# Side-chain swaps in a minibinder for a class I SAM-dependent methyltransferase

The target is a class I SAM-dependent methyltransferase from Mycobacteriales.

Target sequence: PVDRIVSIGAFEPFRRHSYQAFFDRCRDLLPADGRMLLHSIIAYQRGTLEKMGIPFTEAYVRFAVFIVREIFRGGQLPEPDWVTAPAERAGFGVDQIQPLQSHYARTLDRWSGALAARHDDAVKFASEEVYQRYMKYLTGCADQFRSGRVDVMQFTLVKQG

Starting binder: MSEERRRRHEEVKRDVAEYIRKYFRPLKPGTKVLVFDGNFGTDLAIAEVDDNGDIIVTIVKER

Backbone model:
């Protein structure tokens, strides 16, 4: 038996149709006062971005395709309600949602700066093509986090008793 | 190979414990946390808070 659950980086490989089963299983594993912390990358869909006043762009689409092909293969990046709705149906209340967007943007800028400073070493280790791919990933991610199109959210879910 | 795997396991345990300490507080001694890990290099771990408040991590399944 366990008292708490933490999920980090383990939700993005799921397809949306699997979310309900995942939360149902988590509920069954937890005691009546159980809680779980779920850490997931968020990517807003076109309709949501339009409501937010954020342009939906071809660059964003290409970035999103790149991420699910290279980082979370076979997976899907949810909007917040894609997470909370099945969690609530499984019997969880949403205690807190903490966006970490600014943390990740700064982290990615630091990583891209460090990689750029080591360009010759990186090319020697791999190639110019691989270097440019990682730089595209790091700077592209940071841009999408700053624009509000992508976030990382920490969901605190409390079993309803 | 065994030593290399052991070093990797210790690194993962440290990373998981640090994450729980940072983001999932407060935890009482004796609390057991099931960890679904797609970030630190395992698949499944158990973290337990000991009597000193230290987080002890056991890797249950790895990929």

All structures and outcomes here are computed predictions that have not been verified by experiment.

## Y19H and F24L

Swapping Y19H and F24L into the starting binder, the initial reference, is predicted to weaken binding. Binder Tyr19 lies against target Val6, Ile8, Leu37 and His39, hydrogen-bonding to the last; histidine reaches only Ile8. Binder Phe24 covers target Val6, Arg35, Met36 and Leu37; leucine retains only Leu37. The smaller residues probably leave this largely nonpolar patch underfilled.

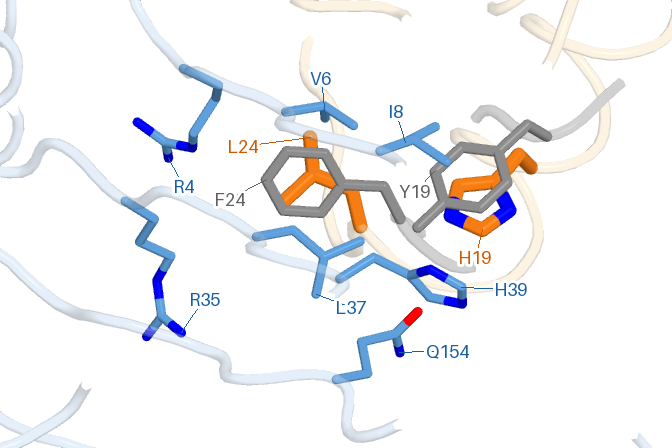
Y19H and F24L, with old side chains gray, new ones orange, and target residues including Val6, Ile8, Leu37 and His39 blue. The close-ups each come from a single predicted structure, whose polar contacts are dashed; a bond that most other predictions lack is treated as absent in the text.

## V33D and N39R

V33D with N39R leaves predicted binding essentially unchanged, and the reference stays. On the binder's first strand, Asp33 forms a salt bridge with target Arg4 but gives up valine's contact with Ile5, perhaps an even trade. Binder Arg39 meets target Ile8, as asparagine does.

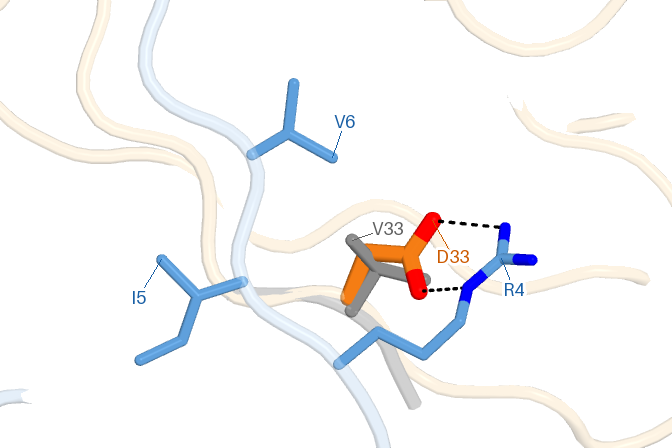
V33D beside target Arg4, Ile5 and Val6.

## F24L and V35L

This variant, F24L with V35L, is predicted to weaken binding. Binder Leu35 fits more closely against target Val6, but the loop swap at 24 loses target Arg35 and Met36. The added strand contact apparently cannot offset the losses.

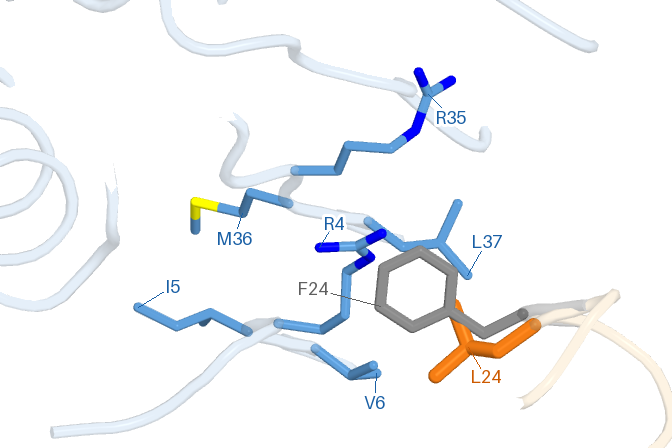
F24L near target Val6, Arg35, Met36 and Leu37.

## F24E and G38L

Together, F24E and G38L are predicted to weaken binding greatly. The binder cannot be placed reliably, so its new contacts are unknown. Glutamate may be ill-suited to the nonpolar patch, and leucine may crowd the point where binder Gly38 hydrogen-bonds to the backbone of target Ile8.

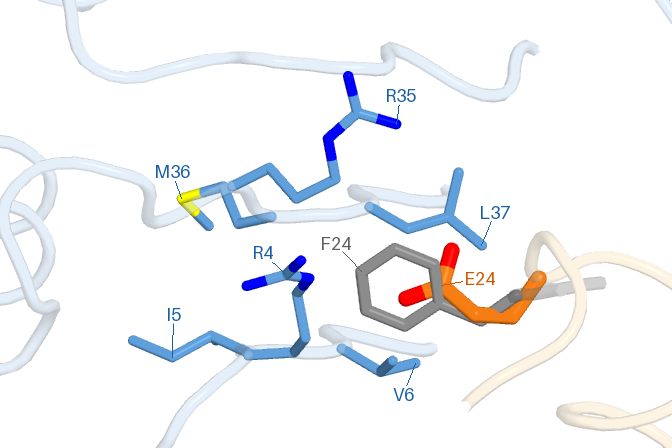
F24E with target Val6, Met36 and Leu37.

## D37L and I46L

Weaker binding is predicted for D37L with I46L. Binder Leu37 settles against target Ile8, which aspartate only grazes, but binder Asn39 and Phe40 lose their hold on that residue. Position 46, on the binder's second strand, remains peripheral.

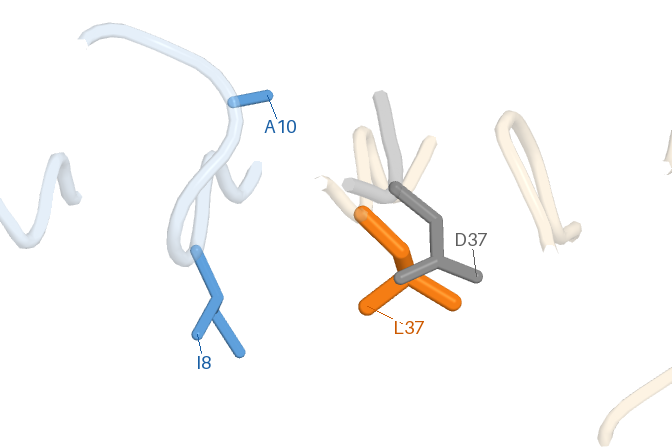
D37L beside target Ile8 and Ala10.

## G30A and F36I

The G30A and F36I swaps are predicted to weaken binding sharply. The contacts hardly explain why: binder Ile36 keeps phenylalanine's backbone bonds and its target neighbours Ile5, Ser7 and Phe22, while position 30 stays marginal. Elsewhere, binder Tyr19 loses target Leu37.

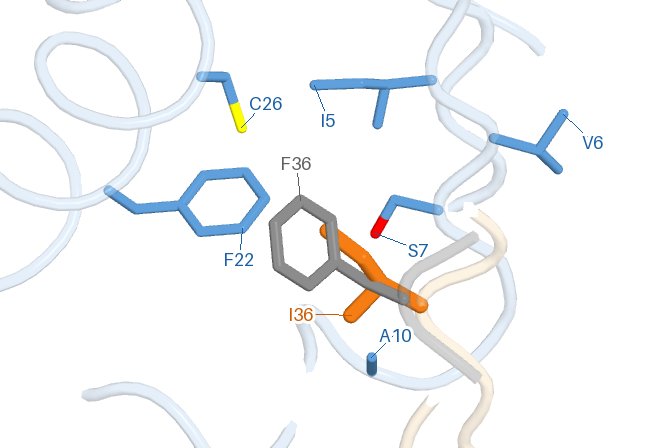
F36I among target Ile5, Ser7 and Phe22.

## Y23S and L34G

Combining Y23S with L34G is predicted to weaken binding substantially. In the binder's helix, serine loses tyrosine's contact with target Gln154. Binder Gly34 preserves the backbone bonds to target Arg4 and Val6 but has no side chain to cover Val2, and its flexibility may loosen the strand.

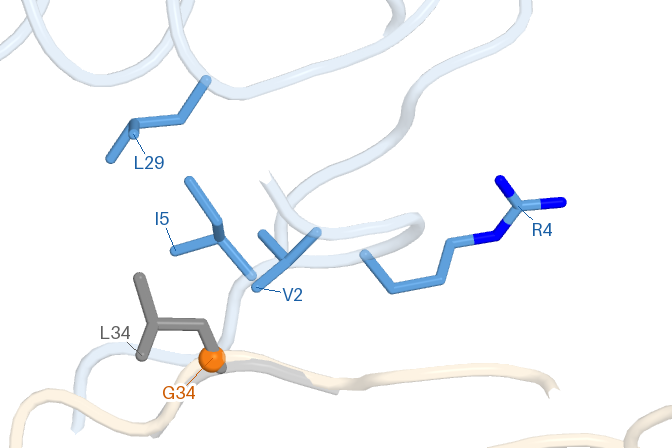
L34G near target Val2, Arg4 and Ile5.

## V33K and V35K

Two lysine swaps, V33K and V35K, are predicted to weaken binding severely, and no dependable arrangement of the complex emerges. In the reference, binder Val33 rests on target Arg4, Ile5 and Val6, with binder Val35 nearby. Lysines here could bury charge and repel the arginine.

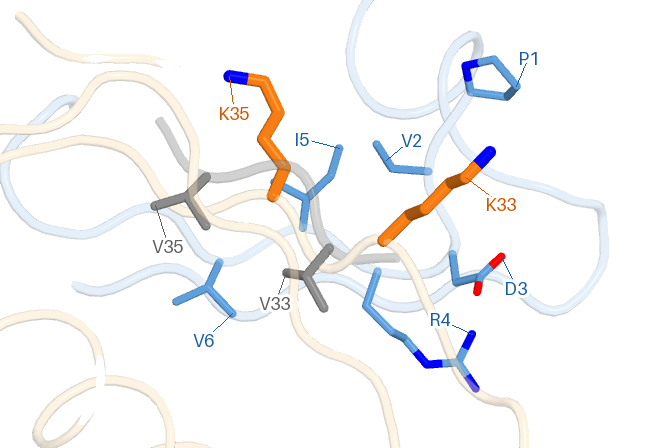
V33K and V35K with target Arg4, Ile5 and Val6.

## F24Y and G38S

A large weakening is predicted for F24Y with G38S. Binder Tyr24 keeps target Val6 and Leu37 but loses Arg35 and Met36, possibly because its hydroxyl is hard to accommodate. Binder Ser38 adds a hydrogen bond to the backbone of target Gly9, evidently without rescuing the variant.

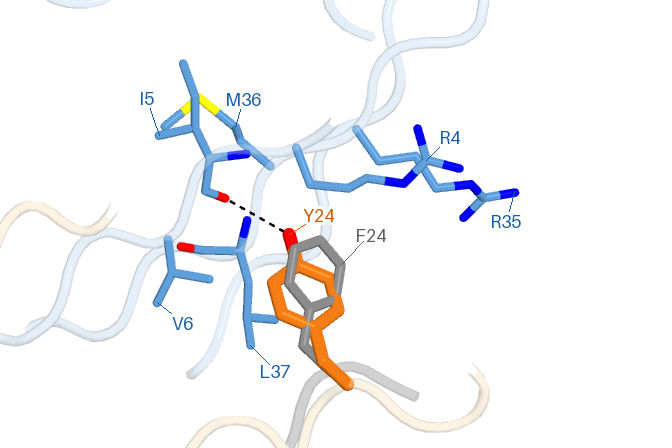
F24Y near target Val6, Arg35, Met36 and Leu37.

## Y23L and F40M

Y23L and F40M are jointly predicted to weaken binding greatly. Binder Leu23 trades target Gln154 for Val6 and Leu37, while binder Met40 only brushes target Ile8 and binder Asn39 loses it. New hydrophobic contacts do not necessarily replace those given up.

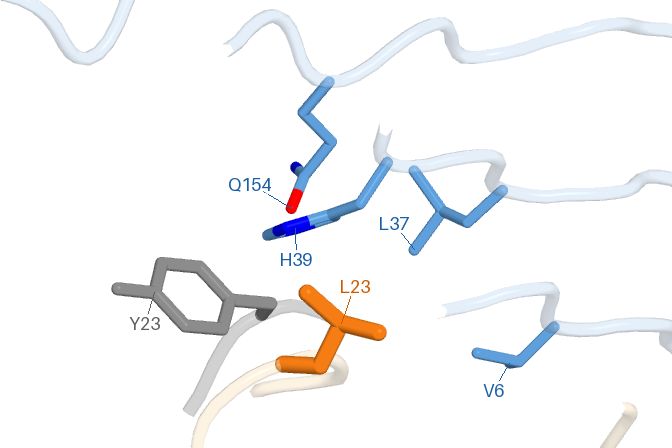
Y23L among target Val6, Leu37, His39 and Gln154.

## F24L and D37Y

Pairing F24L with D37Y is predicted to strengthen binding, and this variant becomes the reference. Binder Tyr37 lies against target Ile8, binder Phe40 moves from there to target Tyr134, and binder Leu24 touches target Arg4 and Leu37. An aromatic ring plausibly suits the isoleucine better than a carboxylate does, although neither swap is tested alone.

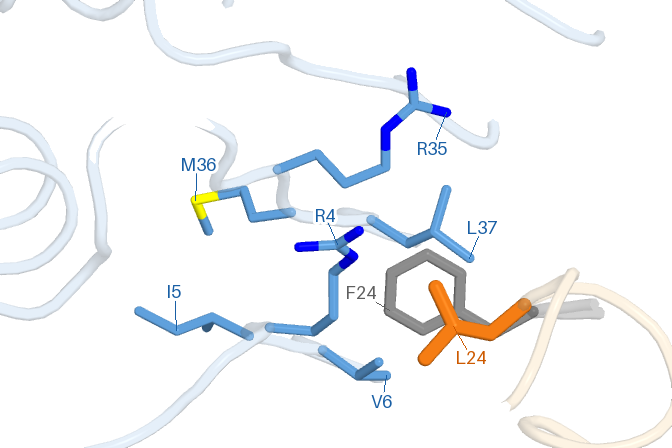
F24L beside target Arg4, Val6 and Leu37.

## L24M and F40E

Adding L24M and F40E is predicted to strengthen binding further, and both join Tyr37 in the new reference. Binder Met24 contacts target Val6 instead of Arg4 and Leu37, and binder Tyr19 regains target Leu37. Binder Glu40 drops phenylalanine's contacts with target Ile71 and Tyr134 and finds no lasting partner. Flexible methionine may improve the fit while glutamate faces water, but their contributions cannot be separated.

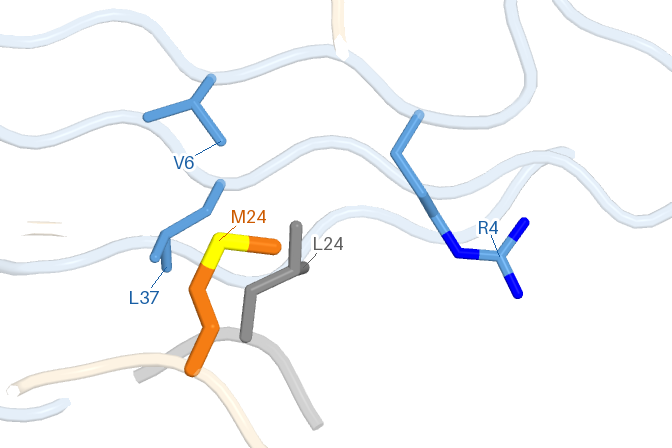
L24M near target Arg4, Val6 and Leu37.

## Y23F and G38L

Against this reference, Y23F with G38L is predicted to weaken binding sharply. Binder Phe23 still meets target Gln154. Binder Leu38 reaches target Ala10 and Pro13 but forfeits the backbone bond to Ile8, suggesting that its bulk disturbs the strand's end.

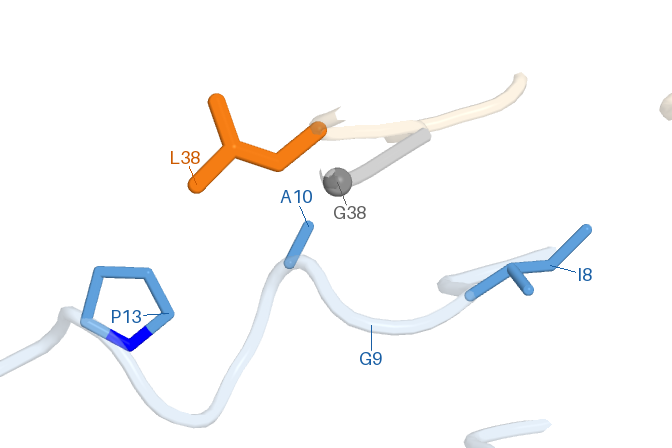
G38L beside target Ile8, Ala10 and Pro13.

## Y23A and G38V

Much weaker binding is also expected from Y23A with G38V. Binder Ala23 falls short of target Gln154. Binder Val38 keeps the backbone bond to target Ile8 while pressing on Gly9 and Ala10, so lost helix packing, local crowding or both may be responsible.

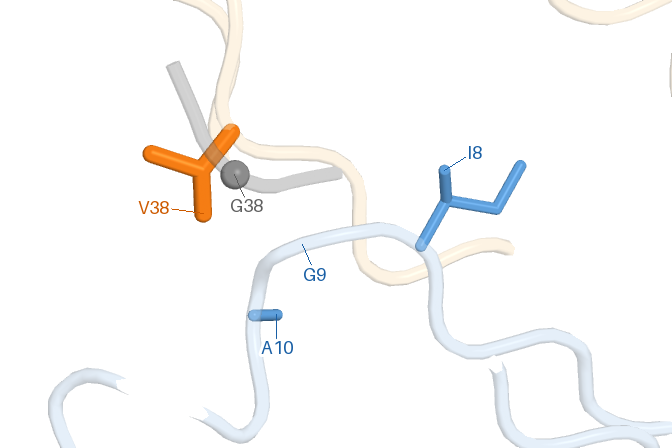
G38V beside target Ile8, Gly9 and Ala10.

## L34S and F36M

The variant carrying L34S and F36M is predicted to weaken binding substantially. Binder Ser34 loses target Ile5, and binder Met36 exchanges target Ser7 for Cys26. Further along, binder Tyr37 and Gly38 both release target Ile8, as though the paired strands were fraying.

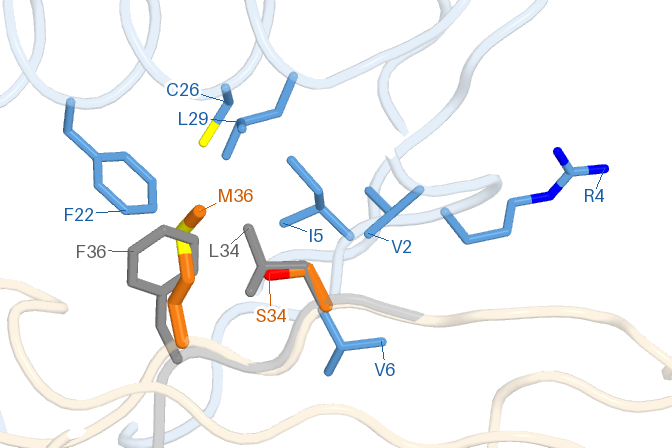
L34S and F36M among target Val2, Ile5, Phe22 and Cys26.

## K32L and Y37V

K32L plus Y37V is predicted to weaken binding greatly. Binder Leu32 maintains the backbone bonds to target Asp3 and Arg4, whereas binder Val37 scarcely reaches target Ile8. This fits a useful role for tyrosine, though removing the lysine's charge may also matter.

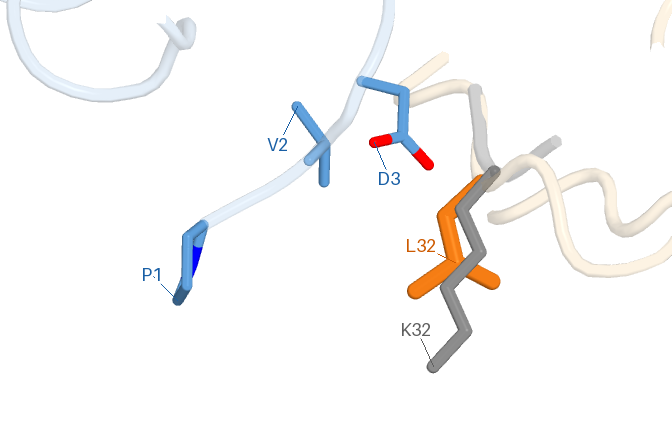
K32L near target Pro1, Val2 and Asp3.

## Y23M and L34D

With Y23M and L34D, binding is predicted to weaken severely. The binder shifts, and its Met23 and Tyr19 lose target Gln154. Binder Asp34 loses both the packing against target Val2 and Ile5 and the backbone bonds to Arg4 and Val6. A carboxylate is probably costly on this nonpolar surface.

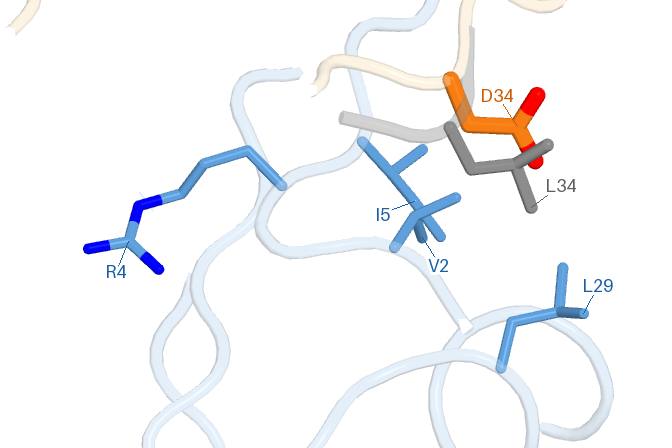
L34D with target Val2, Arg4 and Ile5.

## V33L and L34W

Predicted binding holds about level with V33L and L34W, and neither is kept. Binder Leu33 touches only target Arg4, while binder Trp34 retains target Val2 and the backbone bonds. New contacts from binder Met24 and Val35 may compensate for the packing lost.

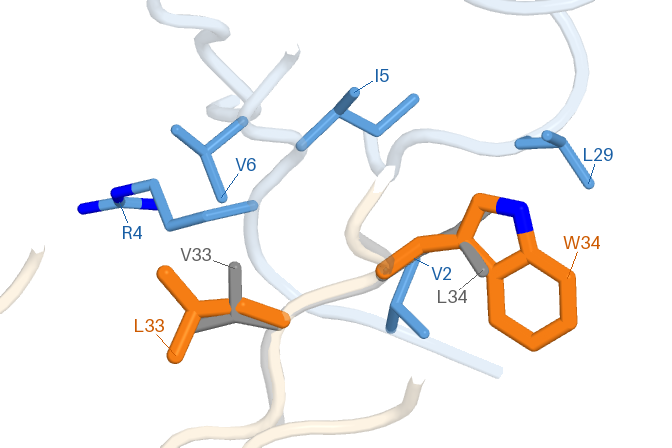
V33L and L34W beside target Val2, Arg4, Ile5 and Val6.

## Y23S and G38I

Introducing Y23S and G38I is predicted to weaken binding sharply. Binder Ser23 hydrogen-bonds to target Gln154 in place of the ring's packing. Binder Ile38 meets target Ala10 but loses the backbone bond to Ile8, again suggesting too little room.

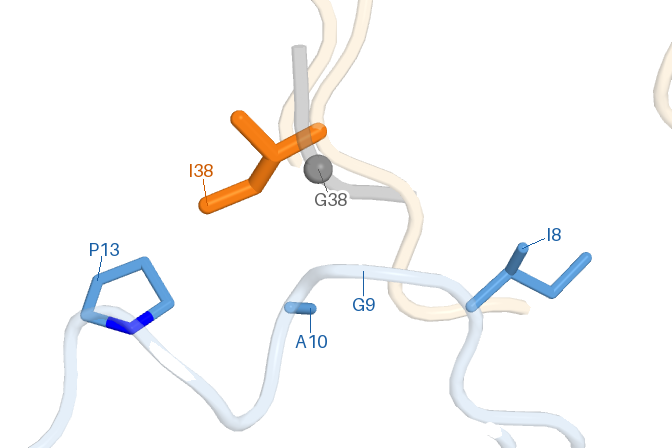
G38I near target Ile8, Gly9 and Ala10.

## The final design and what the target favors

The best design carries F24M, D37Y and F40E, and is predicted to bind much more strongly than the starting binder.

Final sequence: MSEERRRRHEEVKRDVAEYIRKYMRPLKPGTKVLVFYGNEGTDLAIAEVDDNGDIIVTIVKER

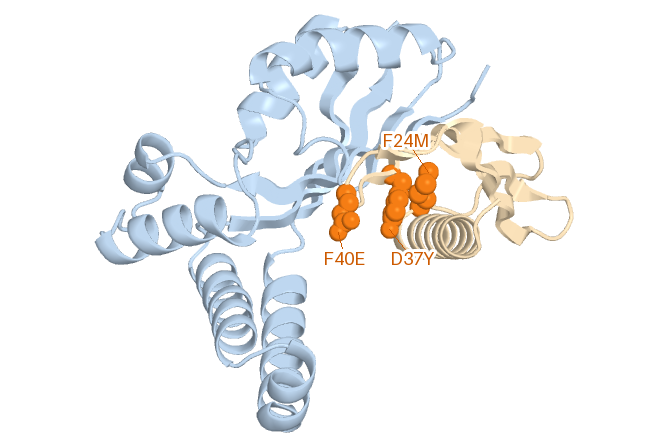
The final complex, with the target pale blue, the binder pale orange, and the F24M, D37Y and F40E side chains as orange spheres.

The predictions favor a binder strand whose residues 32, 34, 36 and 38 pair backbone to backbone with the target between Asp3 and Ile8. Nonpolar side chains reinforce this pairing: valine at 33, leucine at 34, and phenylalanine at 36 against target Ile5, Ser7 and Phe22. Larger hydrophobes at 33 and 34 are tolerated together. Tyrosine at 37 covers target Ile8, and glycine appears to suit 38.

Outside the strand, the favored binder places Tyr19 across target Val6, Ile8, Leu37 and His39, with hydrogen bonds to His39 and Gln154. Its Tyr23 rests on target Gln154 and its Met24 on target Val6, while position 40 can be charged and need not touch the target.

Because every variant combines swaps, these preferences remain inferences. The predictions argue against adding a side chain at binder position 38, placing lysines at both 33 and 35, making 34 tiny or polar, or removing the aromatic rings at 19, 23, 36 and 37.